A histidine sat at the edge of this binding site, offering its ring for packing and its backbone for hydrogen bonds. It belonged to the target, a DUF192 domain-containing protein from Actinomycetes, and the binder was a nanobody. Every structure and binding effect here was a computed estimate, not a measurement.

Target sequence: MPTWPEGPAVLRTEHGDRLELRIATAFRTRSRGLLGLDAPPPGALLLTPASGIHTFGMRFPLDVAYLSRDLRVLAVHTVAPNRLGRPRLRARHVLEAGAGTFAPLGLVRGVRVAVEL

Starting nanobody: QVQLQESGGGLVQAGGSLRLSCAASGHTISTYIVGWFRQAPGKEREFVGAIFWSGGSTSYADSVKDRFTISRDNAKNTVYLEMNNLKPEDTAVYYCAADKVSGYEFNFNPPSSYWGQGTQVTVSS

Numbering ran sequentially along each chain, not by an antibody scheme. The binder's CDR3 loop lay along target residues Pro49 to His54, its CDR2 met target Phe56, and its framework covered target Arg86, Pro87 and Leu89. Each mutant was compared with the parent sequence, the best design up to that point. All edits were in the binder.

## Mutant 1: position 102

Introduced into this binder, serine 102 to valine was predicted to be neutral for binding. The serine had grazed target Ser31 and the valine grazed target Arg30, while binder Tyr104 picked up target Gly33. The new methyl groups apparently found little to bury, and the parent stayed.

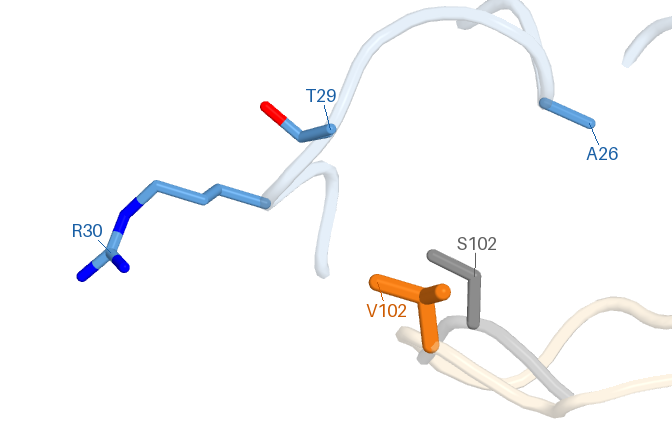
Serine 102 to valine near target Thr29 and Arg30, with the old side chain gray, the new one orange and target residues blue. Dashes in these pictures mark polar contacts in a single prediction; the discussion ignores those that don't recur across predictions.

## Mutant 2: positions 52, 105, 106 and 109

Together, phenylalanine 52 to tyrosine, glutamate 105 to alanine, phenylalanine 106 to asparagine and asparagine 109 to aspartate sharply lowered predicted affinity. No reliable pose emerged. In the parent, binder Phe106 had rested against target Gly52, Ile53, Leu84 and Pro87, a largely nonpolar patch ill suited to asparagine. That made it a suspect, though blame could not be apportioned.

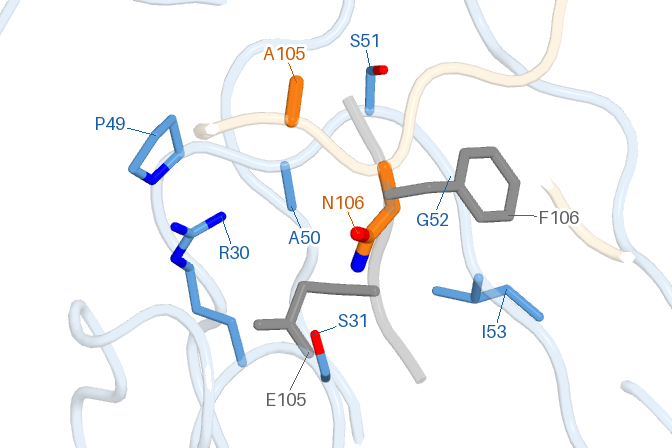
Phenylalanine 106 to asparagine and glutamate 105 to alanine, with target Arg30 and Pro49 to Ile53.

## Mutant 3: position 104

The tyrosine 104 to serine variant showed better predicted binding and became the parent. The tyrosine had touched target Ser31, Leu34, His54 and Met58. The serine kept the backbone hydrogen bond with target His54, met target Leu35 and formed a hydrogen bond to target Glu96. A small hydroxyl side chain that could pair with a carboxylate seemed to suit this spot better than a bulky ring.

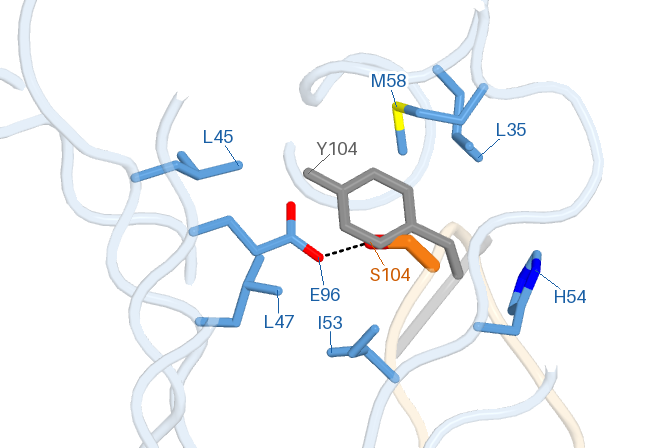
Tyrosine 104 to serine among target Leu35, His54, Met58 and Glu96.

## Mutant 4: position 107

Carrying asparagine 107 to leucine, the modelled complex appeared far less stable than the parent's. Leucine still lay against target Pro49 and Ala50, but binder Asn109 lost its hydrogen bond to the backbone of target Ala91, and binder Trp115 left target Leu89. Replacing a polar group with a greasy one may have unsettled the loop.

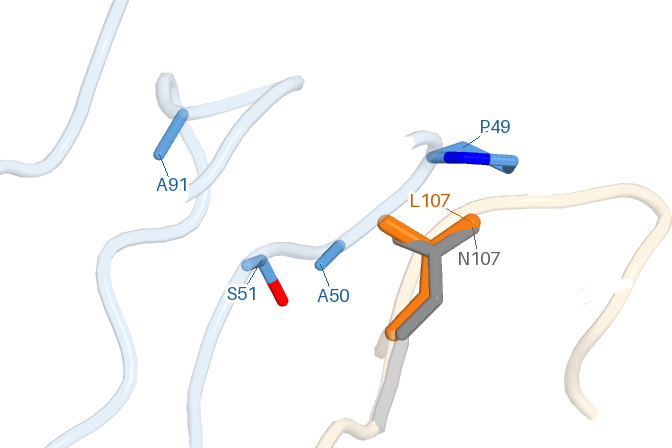
Asparagine 107 to leucine beside target Pro49, Ala50, Ser51 and Ala91.

## Mutant 5: position 107

With asparagine 107 to serine, predicted binding went down steeply. The serine gave up the packing against target Pro49 and Ala50, only brushing Ala50 and Ser51. Binder Asn109 lost its hydrogen bonds to the backbone of target Leu89 and Ala91. Polarity alone was apparently insufficient, and size mattered too.

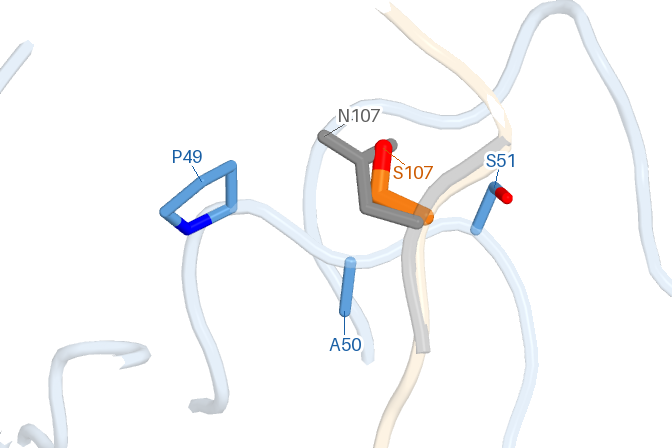
Asparagine 107 to serine near target Pro49, Ala50 and Ser51.

## Mutant 6: positions 33, 104, 106 and 107

With isoleucine 33 to glutamate, serine 104 to aspartate, phenylalanine 106 to glutamate and asparagine 107 to serine swapped in, the binder ended up far weaker in the prediction. Its placement was uncertain. Carboxylates had replaced two nonpolar partners of target Leu84 and the serine that bonded to target Glu96, itself an acid. Each was a plausible liability, and the edit at 107 had already done badly alone.

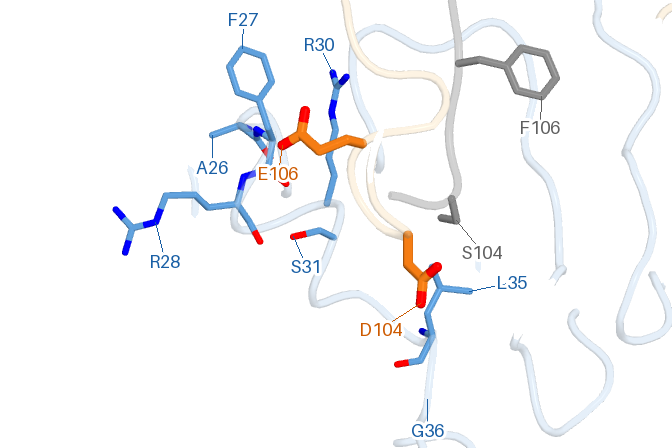
Serine 104 to aspartate and phenylalanine 106 to glutamate, laid onto the parent's pose, with target Phe27, Arg30, Ser31 and Leu35.

## Mutant 7: positions 33, 101, 103 and 107

Introduced together, isoleucine 33 to valine, valine 101 to leucine, glycine 103 to aspartate and asparagine 107 to serine were a large predicted setback. The binder docked differently. Its residue 103 traded a backbone hydrogen bond to target His54 for one to target Arg86, and Ser107 moved to target Arg83. Binder Val33 only skimmed target Leu84, and Leu101 had no consistent partner. The new contacts evidently did not compensate for the old arrangement.

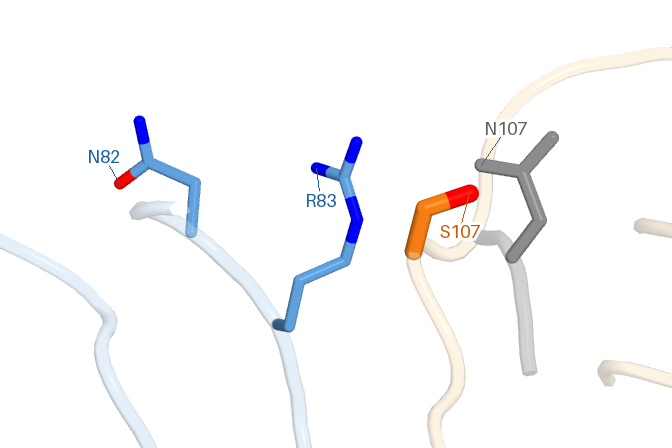
Asparagine 107 to serine near target Asn82 and Arg83, with the old binder laid onto the new pose.

## Mutant 8: positions 52, 58, 105 and 109

Combining phenylalanine 52 to valine, threonine 58 to leucine, glutamate 105 to leucine and asparagine 109 to tryptophan greatly lowered expected affinity. The complex could not be modelled with confidence. In the parent, binder Glu105 had formed a salt bridge with target Arg30, which leucine could not make, and tryptophan was a poor mimic of the small amide at 109. Neither edit was isolated as the cause.

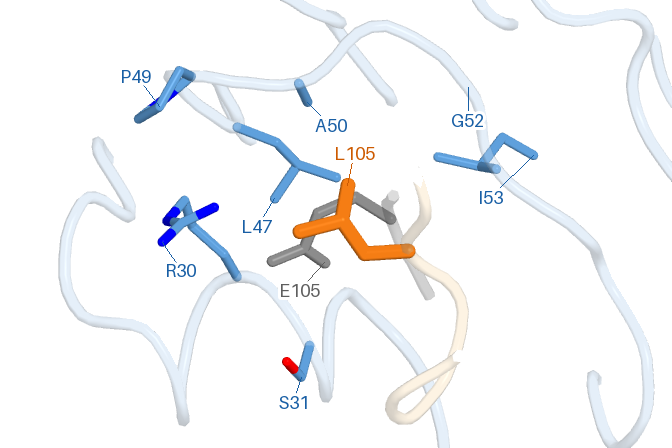
Glutamate 105 to leucine near target Arg30, Leu47 and Ala50.

## Mutant 9: position 102

The serine 102 to valine variant, now built on the Ser104 parent, showed essentially unchanged predicted binding. The serine had no lasting target contact, and the valine merely brushed target Thr29 and Arg30. The edit was not kept.

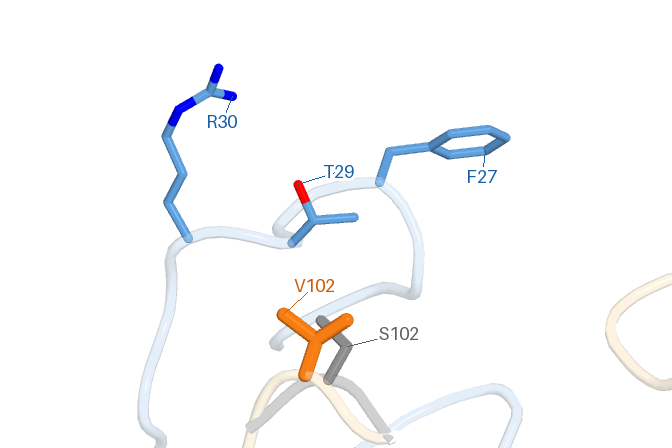
Serine 102 to valine beside target Phe27, Thr29 and Arg30.

## Mutant 10: position 52

Carrying phenylalanine 52 to leucine, the complex was predicted to be more stable, and this mutant became the parent. Leucine kept the contacts with target His54 and Phe56 but lost target Leu84, and binder Ser104 lost its hydrogen bond to target Glu96. These losses did not explain the gain. Perhaps a smaller, more flexible hydrophobic group sat more easily against the two rings.

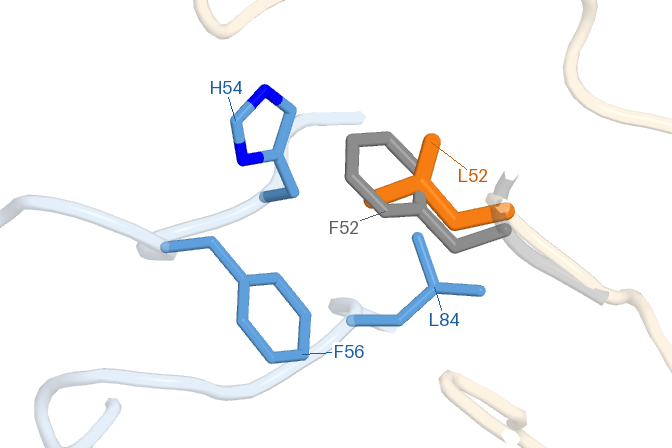
Phenylalanine 52 to leucine with target His54, Phe56 and Leu84.

## Mutant 11: positions 55, 102, 105 and 107

With glycine 55 to serine, serine 102 to valine, glutamate 105 to threonine and asparagine 107 to aspartate, predicted binding went up. All four were carried forward. Binder Ser55 reached target Phe56, which the glycine had not, and Val102 now nestled against target Phe27, Arg30 and Ser31. Binder Thr105 still met target Leu47 and Ala50, while Asp107, shaped much like asparagine, still met target Pro49 and Ala50.

Binder Ser104 regained its bond to target Glu96 but left target Leu35. The added packing may have helped, although valine 102 had been neutral alone and no single edit could take the credit.

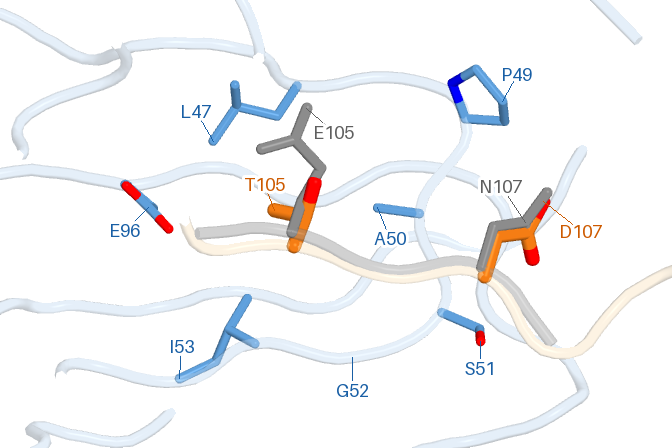
Glutamate 105 to threonine and asparagine 107 to aspartate near target Leu47, Pro49, Ala50 and Glu96.

## Mutant 12: positions 57, 103, 108 and 109

With serine 57 to asparagine, glycine 103 to aspartate, phenylalanine 108 to valine and asparagine 109 to lysine, the binder was expected to be much weaker. No trustworthy pose was found. The edits removed the ring that had covered target Pro87 and put a positive charge at a position that had touched target Arg92. Either could have contributed, as could the loss of glycine's flexibility beside target His54.

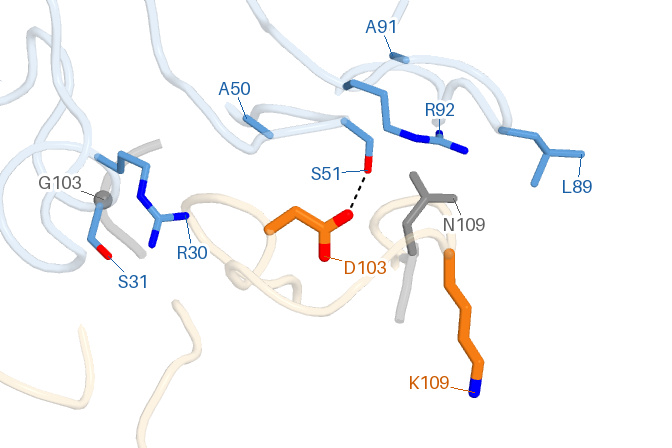
Asparagine 109 to lysine and glycine 103 to aspartate, with target Arg30, Leu89, Ala91 and Arg92.

## Mutant 13: position 99

Introduced into this binder, aspartate 99 to serine was a neutral change for predicted binding. Neither side chain stayed in contact with the target, which probably explained why removing the charge mattered so little. The parent was retained.

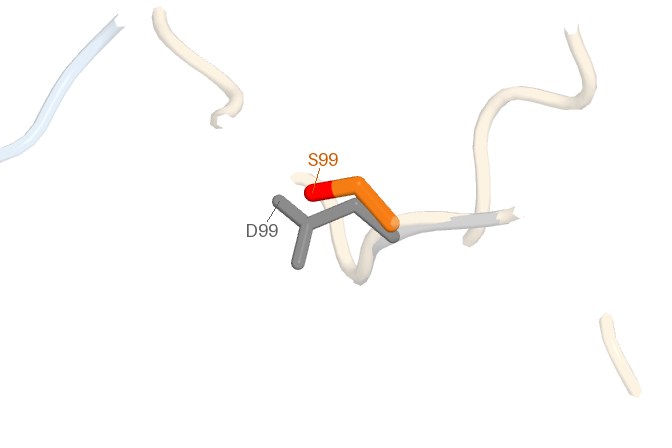
Aspartate 99 to serine, with no target residue close enough to be drawn.

## Mutant 14: positions 103, 104, 106 and 109

Glycine 103 to proline, serine 104 to tyrosine, phenylalanine 106 to glycine and asparagine 109 to serine together cut predicted affinity severely. The binding geometry was left unresolved. All four positions had made hydrogen bonds to the target. Proline would constrain the loop, glycine removed the ring lying against target Ile53, Leu84 and Pro87, and tyrosine reversed an earlier gain, so several causes were plausible.

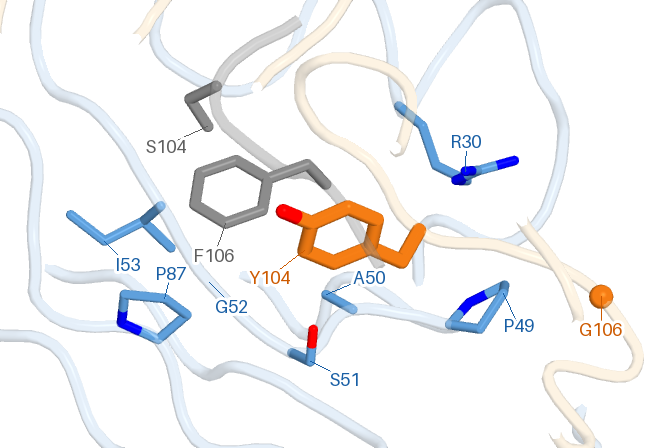
Serine 104 to tyrosine and phenylalanine 106 to glycine, laid onto the parent's pose, with target Gly52, Ile53 and Pro87.

## Mutant 15: position 108

The phenylalanine 108 to tyrosine variant showed far poorer predicted binding. Both residues lay against target Pro87 and made a backbone hydrogen bond to target Ser51, so the contacts offered no explanation. One possibility was that the added hydroxyl was crowded or buried without a partner.

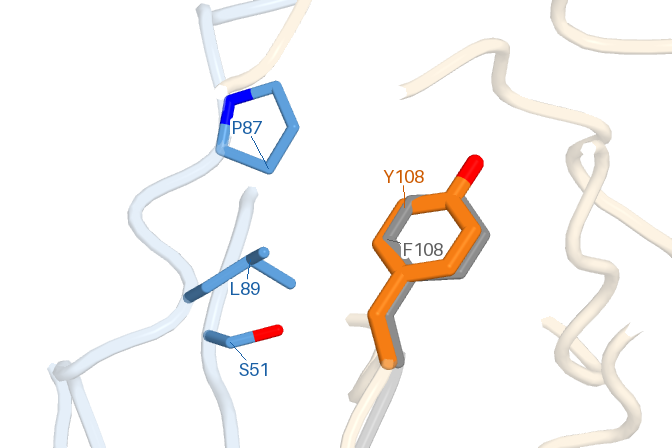
Phenylalanine 108 to tyrosine beside target Ser51, Pro87 and Leu89.

## Mutant 16: position 101

Carrying valine 101 to alanine, the modelled complex appeared about as stable as the parent's, and the edit was not adopted. Both side chains only skimmed target His54, suggesting little was at stake. Elsewhere, binder Leu52 gained target Leu84, while binder Asp107 and Asn109 slipped away from target Pro49 and Arg92, respectively.

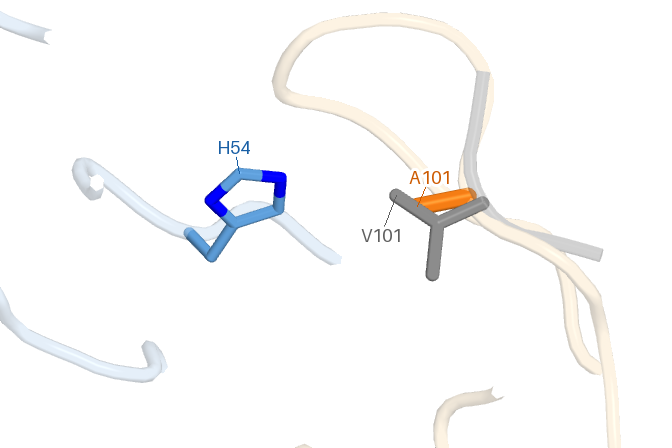
Valine 101 to alanine next to target His54.

## Mutant 17: position 107

With aspartate 107 to glutamate, predicted binding went down. Glutamate kept target Pro49 and Ala50 and added a backbone hydrogen bond to target Ser51, while binder Ser104 gained packing against target His54. However, binder Asn109 lost its hold on target Leu89, Ala91 and Arg92. As with leucine and serine at 107, the damage appeared two residues along, suggesting that this side chain helped position the loop.

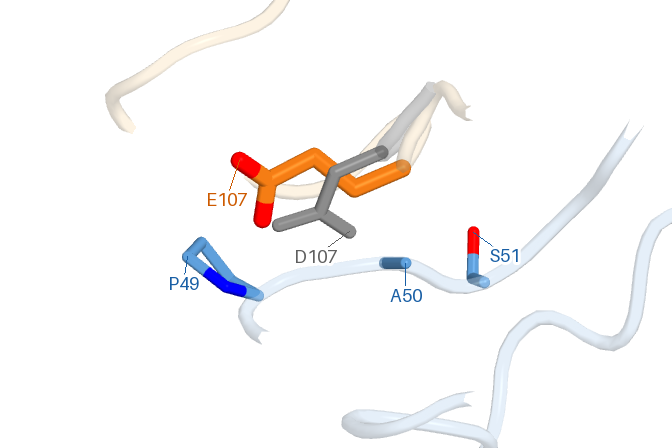
Aspartate 107 to glutamate near target Pro49, Ala50 and Ser51.

## What the target wanted

The best design was mutant 11, predicted to bind far better than the start, with a confidently modelled interface. It carried Leu52, Ser55, Val102, Ser104, Thr105 and Asp107.

Final nanobody: QVQLQESGGGLVQAGGSLRLSCAASGHTISTYIVGWFRQAPGKEREFVGAILWSSGSTSYADSVKDRFTISRDNAKNTVYLEMNNLKPEDTAVYYCAADKVVGSTFDFNPPSSYWGQGTQVTVSS

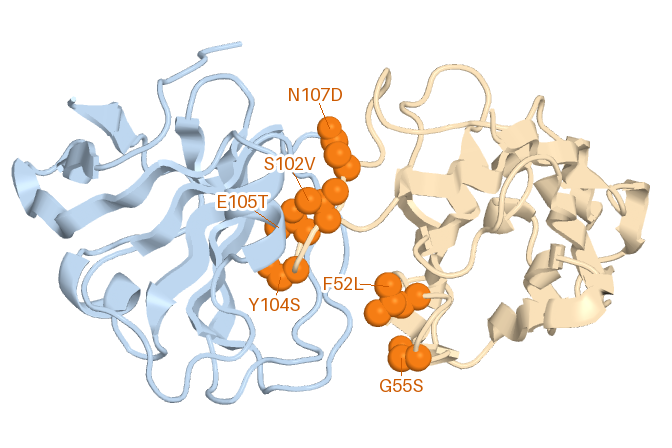
The final complex, with the target pale blue, the binder pale orange and side chains that differ from the start as orange spheres.

The predictions favored a CDR3 whose backbone bonded to target Ser51, Gly52 and His54, with binder Asn109 reaching the backbone of target Leu89 and Ala91. On the binder, they preferred serine to tyrosine at 104, facing target Glu96, and leucine to phenylalanine at 52, against target His54 and Phe56. Position 107 did best with asparagine or aspartate, and 108 with phenylalanine over target Pro87. Ser55, Val102, Thr105 and Asp107 were supported as a group, while 99 and 101 tolerated smaller residues.

Binder Gly103, Phe106 and Asn109 looked worth keeping, although they were only changed alongside other positions. Around them, binder Ile33 and Ser59 met target Leu84; binder Phe37, Arg45 and Trp115 enclosed target Leu89; binder Phe47 covered target Arg86 and Pro87; and binder Asp62 formed a salt bridge with target Arg86.

The predictions argued against leucine, serine or glutamate at 107, against tyrosine at 108, and against combinations that stripped the ring from 106 or replaced the amide at 109.